User: The target is a glyoxalase from Fibrella.

Target sequence: MMHDTSQNRDEGLLALRPEVATEPTTSNPAEAFQNGTLRPILKLQNELVLGLFRDYLTKRKQLGLEGRFARLPRPEQEAYIDHSVRTDQKFKNLLVGVVIGQFTTGEWTAFRIDEAELTRRTVQLIVQRLCSQIDLLVH

Starting minibinder: MKFEFKSVKEVVRYSREQNSPVVLLAYLDSLPPGGKKRKTVKEIVRDNMEELGLKDDEEVEEYLSEMKERYREVFGEDPKDTEYNVN

Structure prediction before any mutation:
Amino acid sequence: MMHDTSQNRDEGLLALRPEVATEPTTSNPAEAFQNGTLRPILKLQNELVLGLFRDYLTKRKQLGLEGRFARLPRPEQEAYIDHSVRTDQKFKNLLVGVVIGQFTTGEWTAFRIDEAELTRRTVQLIVQRLCSQIDLLVH
Amino acid sequence: MKFEFKSVKEVVRYSREQNSPVVLLAYLDSLPPGGKKRKTVKEIVRDNMEELGLKDDEEVEEYLSEMKERYREVFGEDPKDTEYNVN
């Protein structure tokens, strides 16, 4: 007999987590959370994050994925991604929510303790992940 | 990652290396508001004329004009004419 619906959900969420190549153990709690929680979740959510950004490009007046973004030089594509994720608050909140939605109860509690810093790290990882996969965005 | 710059001077150097003035302005736009060391993009460009290869005020104004025109092309909107935290 199950004792807690949250425990059932937490176990299921952890079971979905892929293996990631991470840095060695750190004493910095924010870095430990980044490596143990954020990176596995972003790998899990990769296709959704790519799809959300393609949808973002399509919905802005950029003539879809074949338009202006695809023809920009790579440094400007990267600047566009960084600028969009950091300055468009509705889009930023959507992407961060995709990550938070995969938190266990314990992970959410830990996140709230250092919310400003861990949100900043989440945004940074999202930007890095999108920028590393620009070729997949423009197909 | 290029998008975790530690200073405005670092992003100035990067934008020069990439031959893309708009990268500098896009970075400045992404900085949090506030701070006591605030400068306009014109002031930032003037403070870094040597690094940017600009020899006089006329070249500074041309650089700013090209930067703003490219920003409109890339982002589809006018840049904000505001001050930025330079640390």
């Amino acid at each position: 007999m199950m004792h807690d619906t949250s425990q059932n959900r937490d176990e299921g969420l952890l079971a979905l987590r892929p293996e990631v190549a991470t840095e060695p153990t750190t004493s910095n709690p924010a870095e430990a959370f980044q490596n143990g929680t954020l990176r596995p979740i972003l790998k899990l959510q990769n296709e959704l994050v790519l799809g959300l950004f393609r949808d973002y490009l399509t919905k802005r007046k950029q003539l879809g994925l074949e338009g202006r973004f695809a023809r920009l030089p790579r440094p400007e594509q990267e600047a566009y991604i960084d600028h969009s994720v950091r300055t468009d608050q509705k889009f930023k909140n959507l992407l961060v929510g995709v990550v938070i939605g995969q938190f266990t109860t314990g992970e959410w509690t830990a996140f709230r303790i250092d919310e400003a810093e861990l949100t900043r790290r989440t945004v940074q990882l999202i930007v890095q992940r999108l920028c590393s996969q620009i070729d997949l965005l423009v197909h | 990652m290029k998008f975790e710059f530690k200073s405005v001077k670092e992003v100035v150097r990067y934008s020069r290396e990439q031959n893309s003035p708009v990268v500098l302005l896009a970075y400045l736009d992404s900085l949090p508001p506030g701070g006591k060391k605030r400068k306009t993009v014109k002031e930032i460009v003037r403070d870094n004329m040597e690094e940017l290869g600009l020899k006089d005020d006329e070249e500074v104004e041309e650089y700013l004009s090209e930067m703003k025109e490219r920003y409109r092309e890339v982002f589809g909107e006018d840049p904000k004419d505001t001050e930025y935290n330079v640390n």

Advisor: Every structure and binding effect here is a computed prediction, presumably a reasonable guess, and none is a measurement.

User: In round 1, will the target be bound less tightly after the binder mutations F3→I/V74→Y?

Advisor: Yes, far less tightly, by prediction. In the starting binder, loop residue F3 rests against target A79, D82 and C131, while V74 in helix 4 touches target L72. The variant has no reliable docking position, and I cannot separate the mutations' effects. The starting design remains the parent, the best so far, on which each round builds.

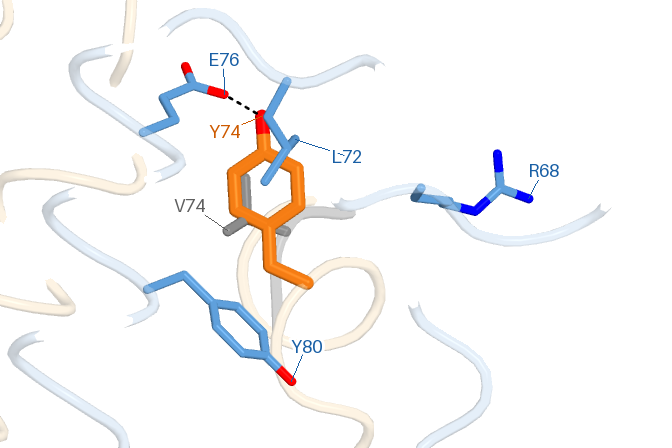
V74→Y is shown with the old side chain gray, the new one orange, and target R68, L72, E76 and Y80 blue. Here and below, any dashes link polar atoms that lie close in one sampled model; some don't hold up in repeat predictions, and the text doesn't count them.

User: Does R70→M compromise recognition of the target?

Advisor: Yes, predicted recognition is badly compromised. Binder R70, in helix 4, forms a salt bridge with target E76. Methionine has similar reach but no charge, and no convincing complex emerges, suggesting that E76 needs a polar partner. The parent stays.

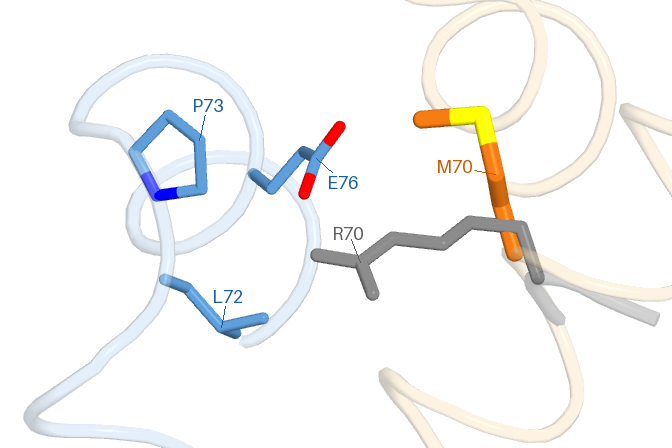
R70→M appears beside target L72, P73 and E76.

User: Does the V22→R variant bind less or more avidly than the parent?

Advisor: Much less avidly, as modelled, so it is dropped. Binder V22, in helix 2, lies against target E76. Arginine might seem a natural partner for that acid, but the binder's placement becomes uncertain. Perhaps a long, charged side chain disturbs the existing pairing of E76 with binder R70.

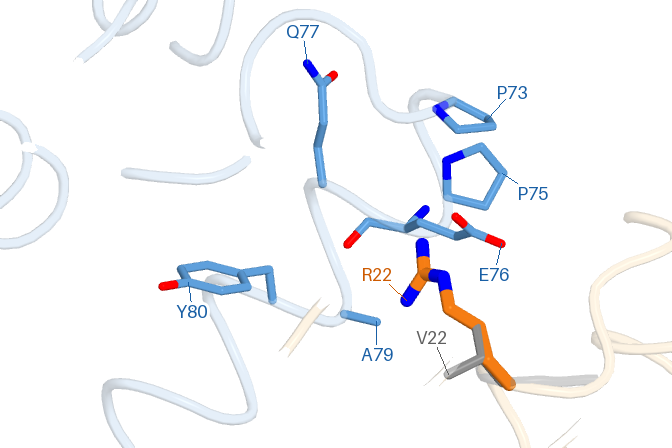
V22→R is overlaid on the parent's pose, near target P75, E76, A79 and Y80.

User: Is F3→L/E73→D something I'd regret ordering, binding-wise?

Advisor: Not really; expected binding is about the same. Binder L3 still touches target C131 and trades A79 and D82 for E78. In helix 4, binder D73 loses the backbone hydrogen bond to target R68. Binder S30 also leaves target R86, but binder Y27 gains contacts with target A79 and D82, which may compensate. Neither mutation is kept.

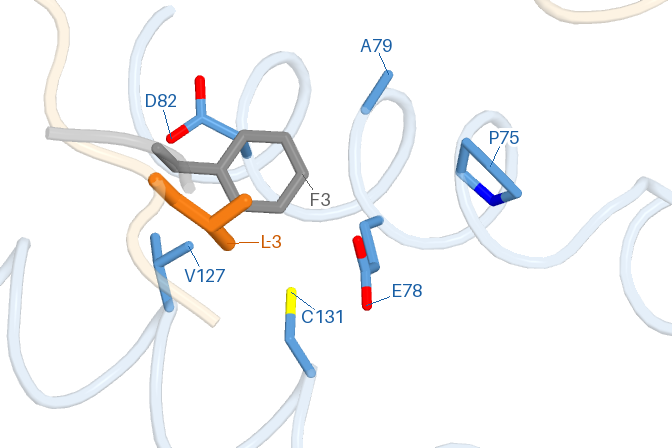
F3→L is shown among target E78, A79, D82 and C131.

User: Where does S15→V land relative to the parent?

Advisor: On par in the predictions, so the parent stands. Neither serine nor valine at this helix 1 position has a lasting contact with the target. Binder S20 loses its hydrogen bond to target E76, apparently at little cost.

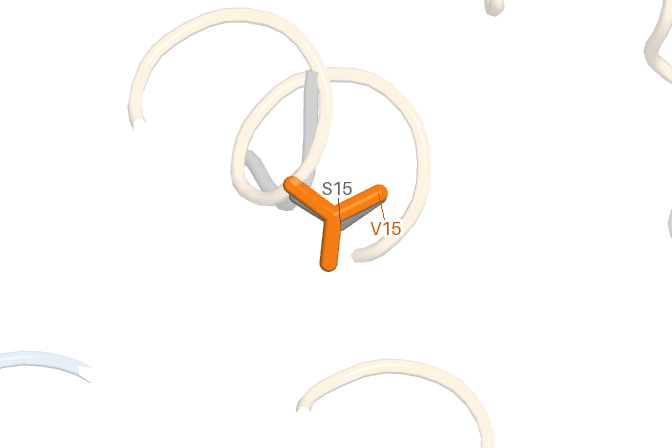
S15→V is shown with no target residue close enough to draw.

User: For binding, is R70→V/G76→A an upgrade or a downgrade?

Advisor: A large predicted downgrade, and it is discarded. Valine cannot make binder R70's salt bridge to target E76, while binder G76, in a loop, only grazes target R68 in the parent. The variant finds no dependable binding position. Losing the bridge is a plausible cause, given R70→M, though the alanine may contribute.

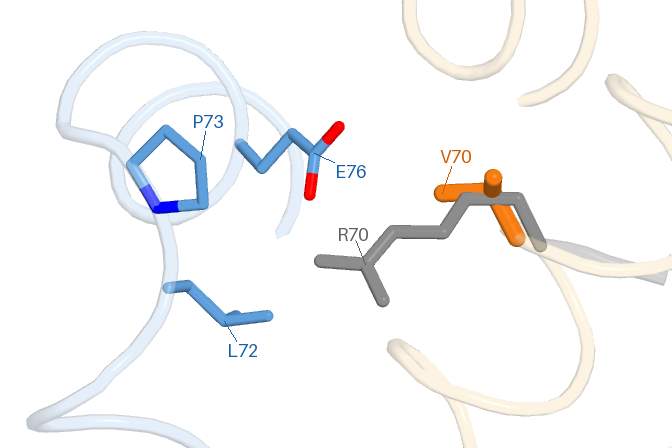
R70→V sits near target L72, P73 and E76.

User: In round 7, will the target be bound less tightly after R70→Y/R72→S?

Advisor: No, about equally tightly, as computed. Binder Y70 lies against target E76 and hydrogen-bonds to it, plausibly standing in for the salt bridge. Also in helix 4, S72 gives up a marginal contact with target R68. Binder E73 gains a salt bridge to that arginine, and binder Y27 meets target A79 and D82, so the tyrosine at 70 may have help. The parent is unchanged.

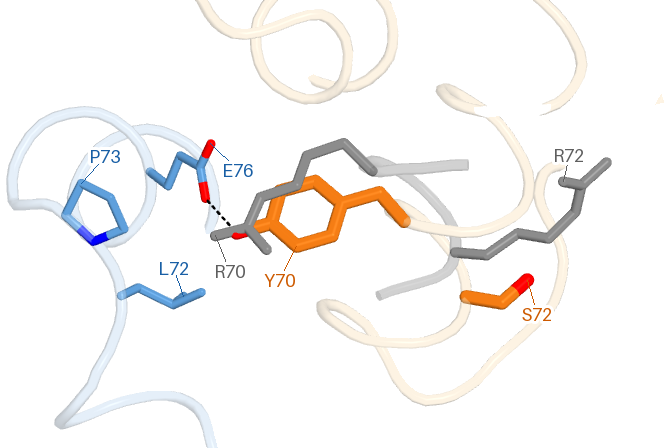
R70→Y/R72→S is shown with target L72, P73 and E76.

User: Does G76→R compromise recognition?

Advisor: No, predicted recognition is essentially unaffected. The new loop arginine brings positive charge close to target R68, and binder S30 loses touch with target R86. In possible compensation, binder E4 and E77 gain hydrogen bonds to target Q128 and H83, respectively, and binder F75 reaches target A79. The mutation is not carried forward.

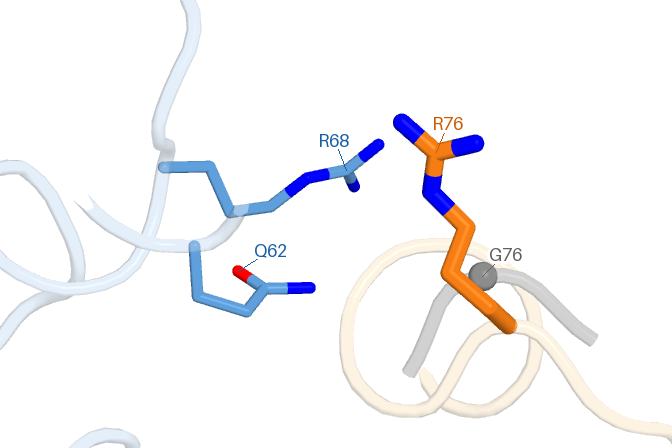
G76→R appears near target Q62 and R68.

User: Can you tell me whether Y14→Q binds less or more avidly than the parent?

Advisor: Far less avidly, the prediction says, so the parent stays. Binder Y14, in helix 1, only brushes target P75 and E78, and glutamine makes no stable contact. Binder K6 also comes near the like-charged target R120. These changes hardly explain so large a loss; the aromatic ring may support the binder's own fold.

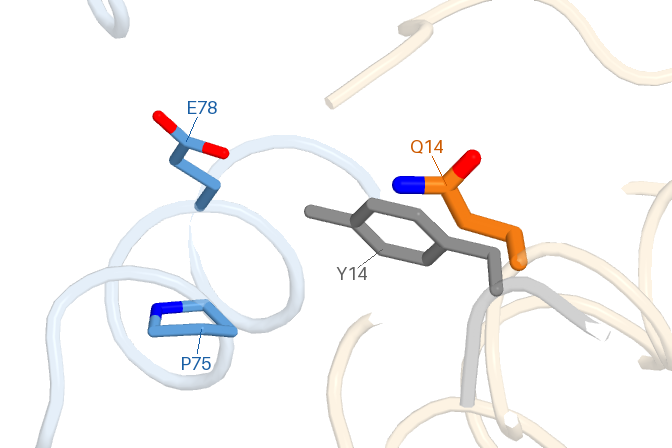
Y14→Q is shown alongside target P75 and E78.

User: Would I regret ordering S30→H/R70→I?

Advisor: Probably; predicted binding gets much worse. In the parent, S30 of helix 2 touches target R86 and R70 pairs with target E76. The variant cannot be placed with confidence and is dropped. Isoleucine, like methionine and valine, offers E76 no hydrogen bond, although the histidine's share of the loss is unknown.

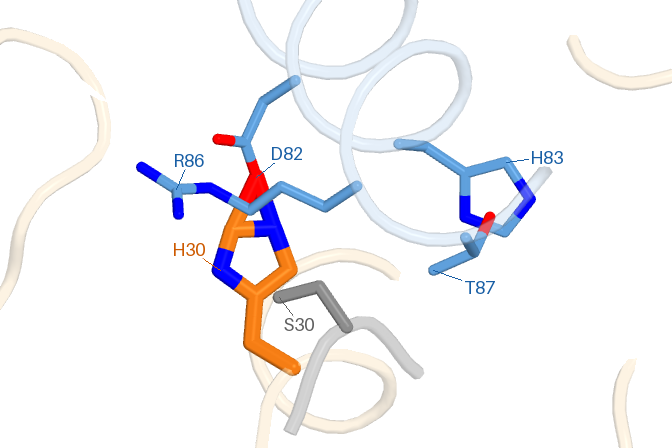
S30→H is drawn with target D82, H83, R86 and T87.

User: Where does S15→A land relative to the parent?

Advisor: Above it in predicted binding, so it becomes the new parent. Binder position 15 still makes no steady target contact, yet in helix 2, Y27 now settles against target A79 and D82, and S30 hydrogen-bonds to target D82. Alanine favors helices more than serine or valine does, so it may steady helix 1 and indirectly help seat helix 2.

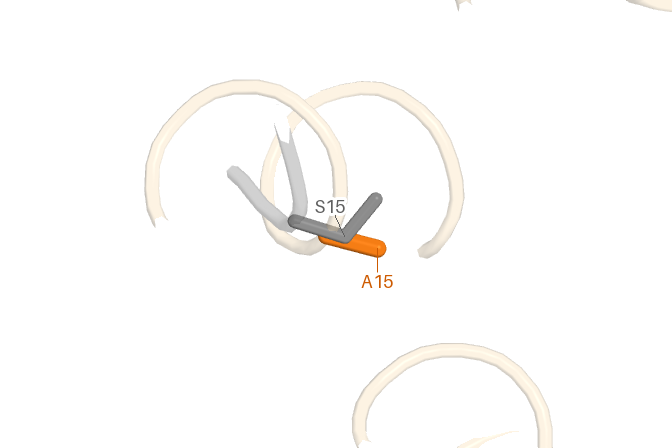
S15→A is shown with no target residue within drawing range.

User: On that parent, is S20→Y/S30→Y an upgrade or a downgrade?

Advisor: A steep downgrade, as modelled, and neither mutation is kept. Binder loop position 20 exchanges its hydrogen bond to target E76 for contact with P73 and P75. Binder position 30 exchanges its hydrogen bond to target D82 for contact with R86 and T87. Binder V74 and F75 gain packing, but binder D29 and E73 lose their bonds to target H83 and R68, respectively. Added bulk seems a poor substitute for these polar contacts.

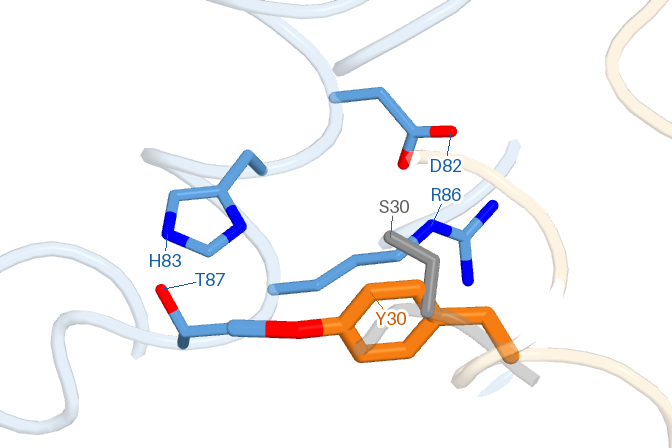
S30→Y appears beside target D82, H83, R86 and T87.

User: In round 13, will the target be bound less tightly after A26→E/E73→Q?

Advisor: Yes, less tightly, by prediction, so the parent holds. Binder A26, in helix 2, only skims target A79 and H83. Glutamate adds hydrogen bonding to target H83 and a salt bridge to R86, but sits near the negative D82. Binder Q73 keeps the backbone bond to target R68. Meanwhile, binder Y27 loses its packing and binder E4 its salt bridge to target R120. Repulsion and crowding may outweigh the gains.

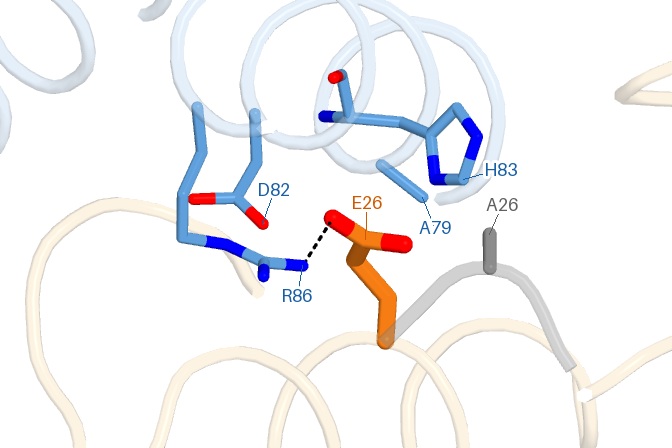
A26→E is shown among target A79, D82, H83 and R86.

User: Does M1→K/Y27→L compromise recognition of the target?

Advisor: No, predicted recognition improves, and both mutations join S15→A in the parent. Binder L27, in helix 2, keeps tyrosine's packing against target A79 and D82 without its hydrogen bond to the A79 backbone. At the binder's tip, K1 gives up methionine's contacts with target E78 and C131 and lies near the like-charged R39. The backbones of binder K2 and F3 now hydrogen-bond to target Q128 and Q124, respectively, though other contacts go, including binder E4's bridge to target R120. The smaller leucine may let this loop resettle, but this round cannot assign the credit.

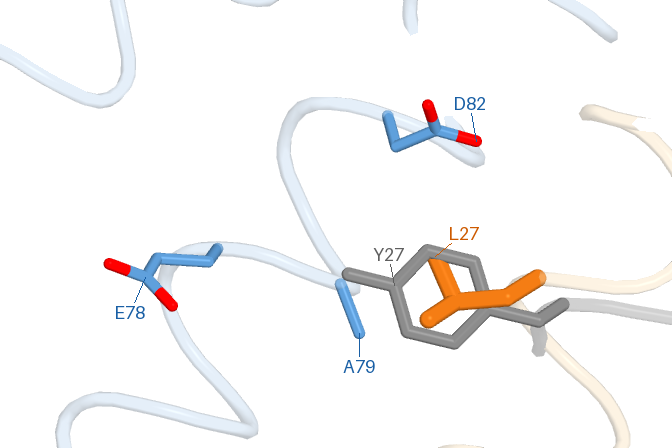
Y27→L sits beside target E78, A79 and D82.

User: Does V22→Y/E73→D bind less or more avidly than this parent?

Advisor: About equally avidly, as computed, so it is not adopted. Binder Y22 still leans on target E76 and adds hydrogen bonds to the backbone of E76 and Y80. Binder D73 replaces the backbone bond to target R68 with a salt bridge, while binder V23 leaves target P75. Since tyrosine fits at 22, size alone is unlikely to explain V22→R.

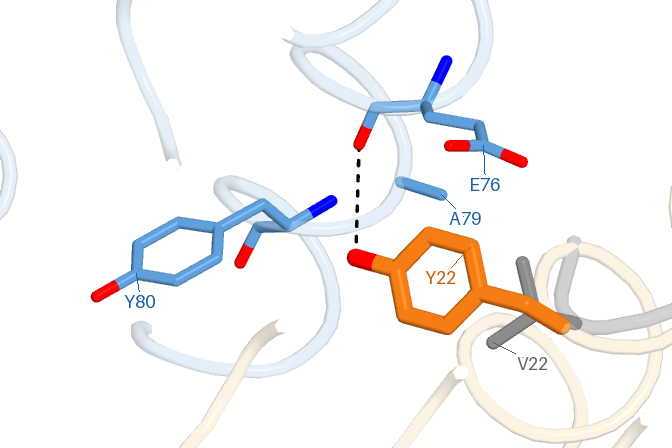
V22→Y is drawn with target E76, A79 and Y80.

User: Is V22→K/F75→A something I'd regret ordering?

Advisor: Probably; expected binding falls sharply, and the parent stays. Lysine puts positive charge where binder V22 meets target E76, and alanine removes the helix 4 ring that rests on target Y80 and H83. No trustworthy complex results. Either mutation could be responsible, with the lysine echoing V22→R.

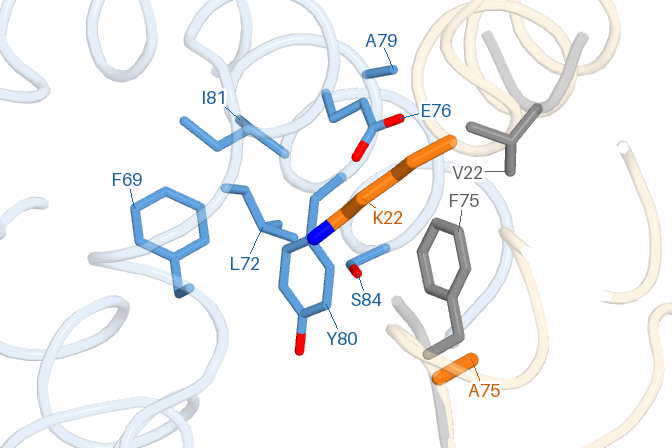
V22→K/F75→A is overlaid on the parent's pose, near target L72, E76, A79 and Y80.

User: Where does A26→Y land relative to the parent?

Advisor: Far below it in predicted binding, and it is dropped. Binder A26 fits against target A79 and H83 in the parent. Tyrosine keeps those neighbors and adds a hydrogen bond to target D82, but binder L27 loses target A79, and binder K2 and F3 lose their backbone bonds to target Q128 and Q124. As with glutamate, a larger residue here seems to displace useful contacts nearby.

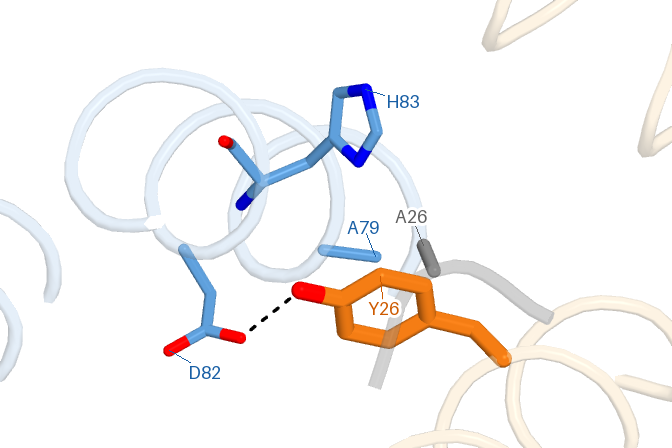
A26→Y appears against target A79, D82 and H83.

User: Is the reversal K1→M an upgrade or a downgrade?

Advisor: Neither; it is a predicted sideways move, so the parent keeps K1. Methionine removes the like-charge approach to target R39 but makes no lasting contact itself, and binder D29 regains its hydrogen bond to target H83. Because this variant retains L27, it points to Y27→L as the source of round 14's gain.

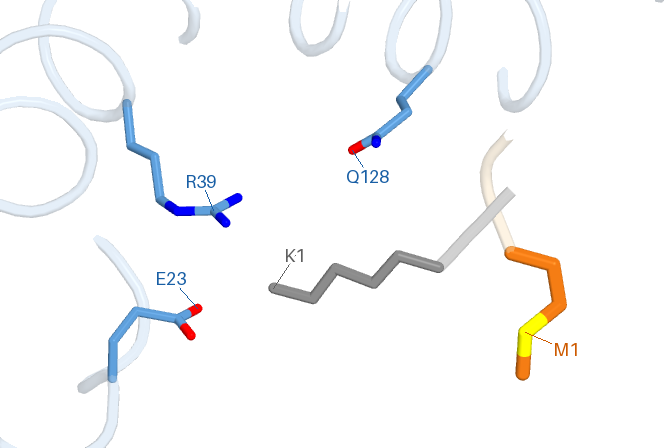
K1→M is shown with target E23, R39 and Q128.

User: Will the target be bound less tightly after Y14→T/S30→T?

Advisor: Yes, less tightly, as modelled, so the parent stands. Binder T14 loses tyrosine's faint contact with target E78, while binder T30 touches target D82 as well as R86. Binder E4 recovers its salt bridge to target R120, but the backbone bonds from binder K2 and F3 disappear. Given Y14→Q, I suspect the missing ring, though the mutations are not separated here.

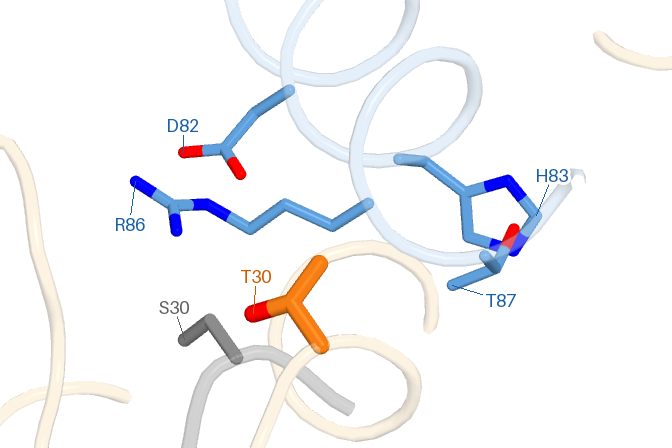
S30→T is shown with the old binder overlaid on the new pose, beside target D82, H83, R86 and T87.

User: Which design is best overall?

Advisor: The one carrying M1→K/S15→A/Y27→L. It is predicted to bind far better than the start, with a confidently modelled interface.

Its sequence: KKFEFKSVKEVVRYAREQNSPVVLLALLDSLPPGGKKRKTVKEIVRDNMEELGLKDDEEVEEYLSEMKERYREVFGEDPKDTEYNVN

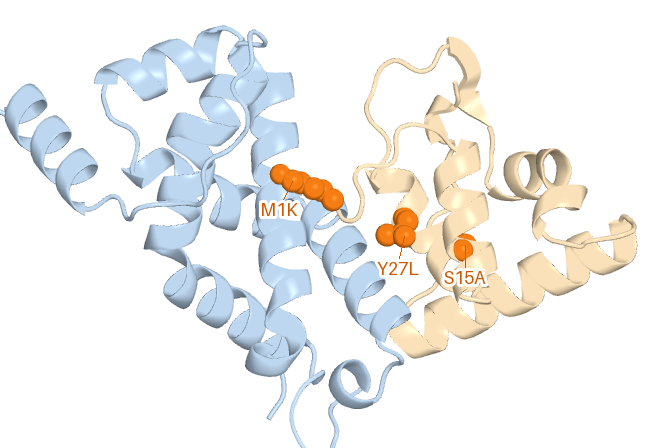
The whole final complex is shown with the target pale blue, the binder pale orange, and the side chains that differ from the start as orange spheres.

User: What does this target want from a binder?

Advisor: The predictions favor a close fit along the target helix running from P75 to T87. In binder helix 2, that means compact nonpolar side chains: V22 and V23 against target P75 and E76, a small A26 against target A79 and H83, and leucine at 27 against target A79 and D82. Target E76 appears to need a polar partner at binder position 70, either arginine or possibly tyrosine. The aromatic binder residues Y71 and F75 cover target H83, with F75 also on Y80, while the binder's opening loop, K2 to E4, holds target E78, Q124 and Q128. In binder helix 1, the predictions favor alanine at 15 and tyrosine at 14, despite little direct contact.

They disfavor purely nonpolar residues at binder position 70, positive charge at 22 and large side chains at 26. On the weaker evidence of paired mutations, they also argue against bulky rings at 20 and 30 and against removing F75. An added contact is worth pursuing mainly when it leaves the surrounding fit intact.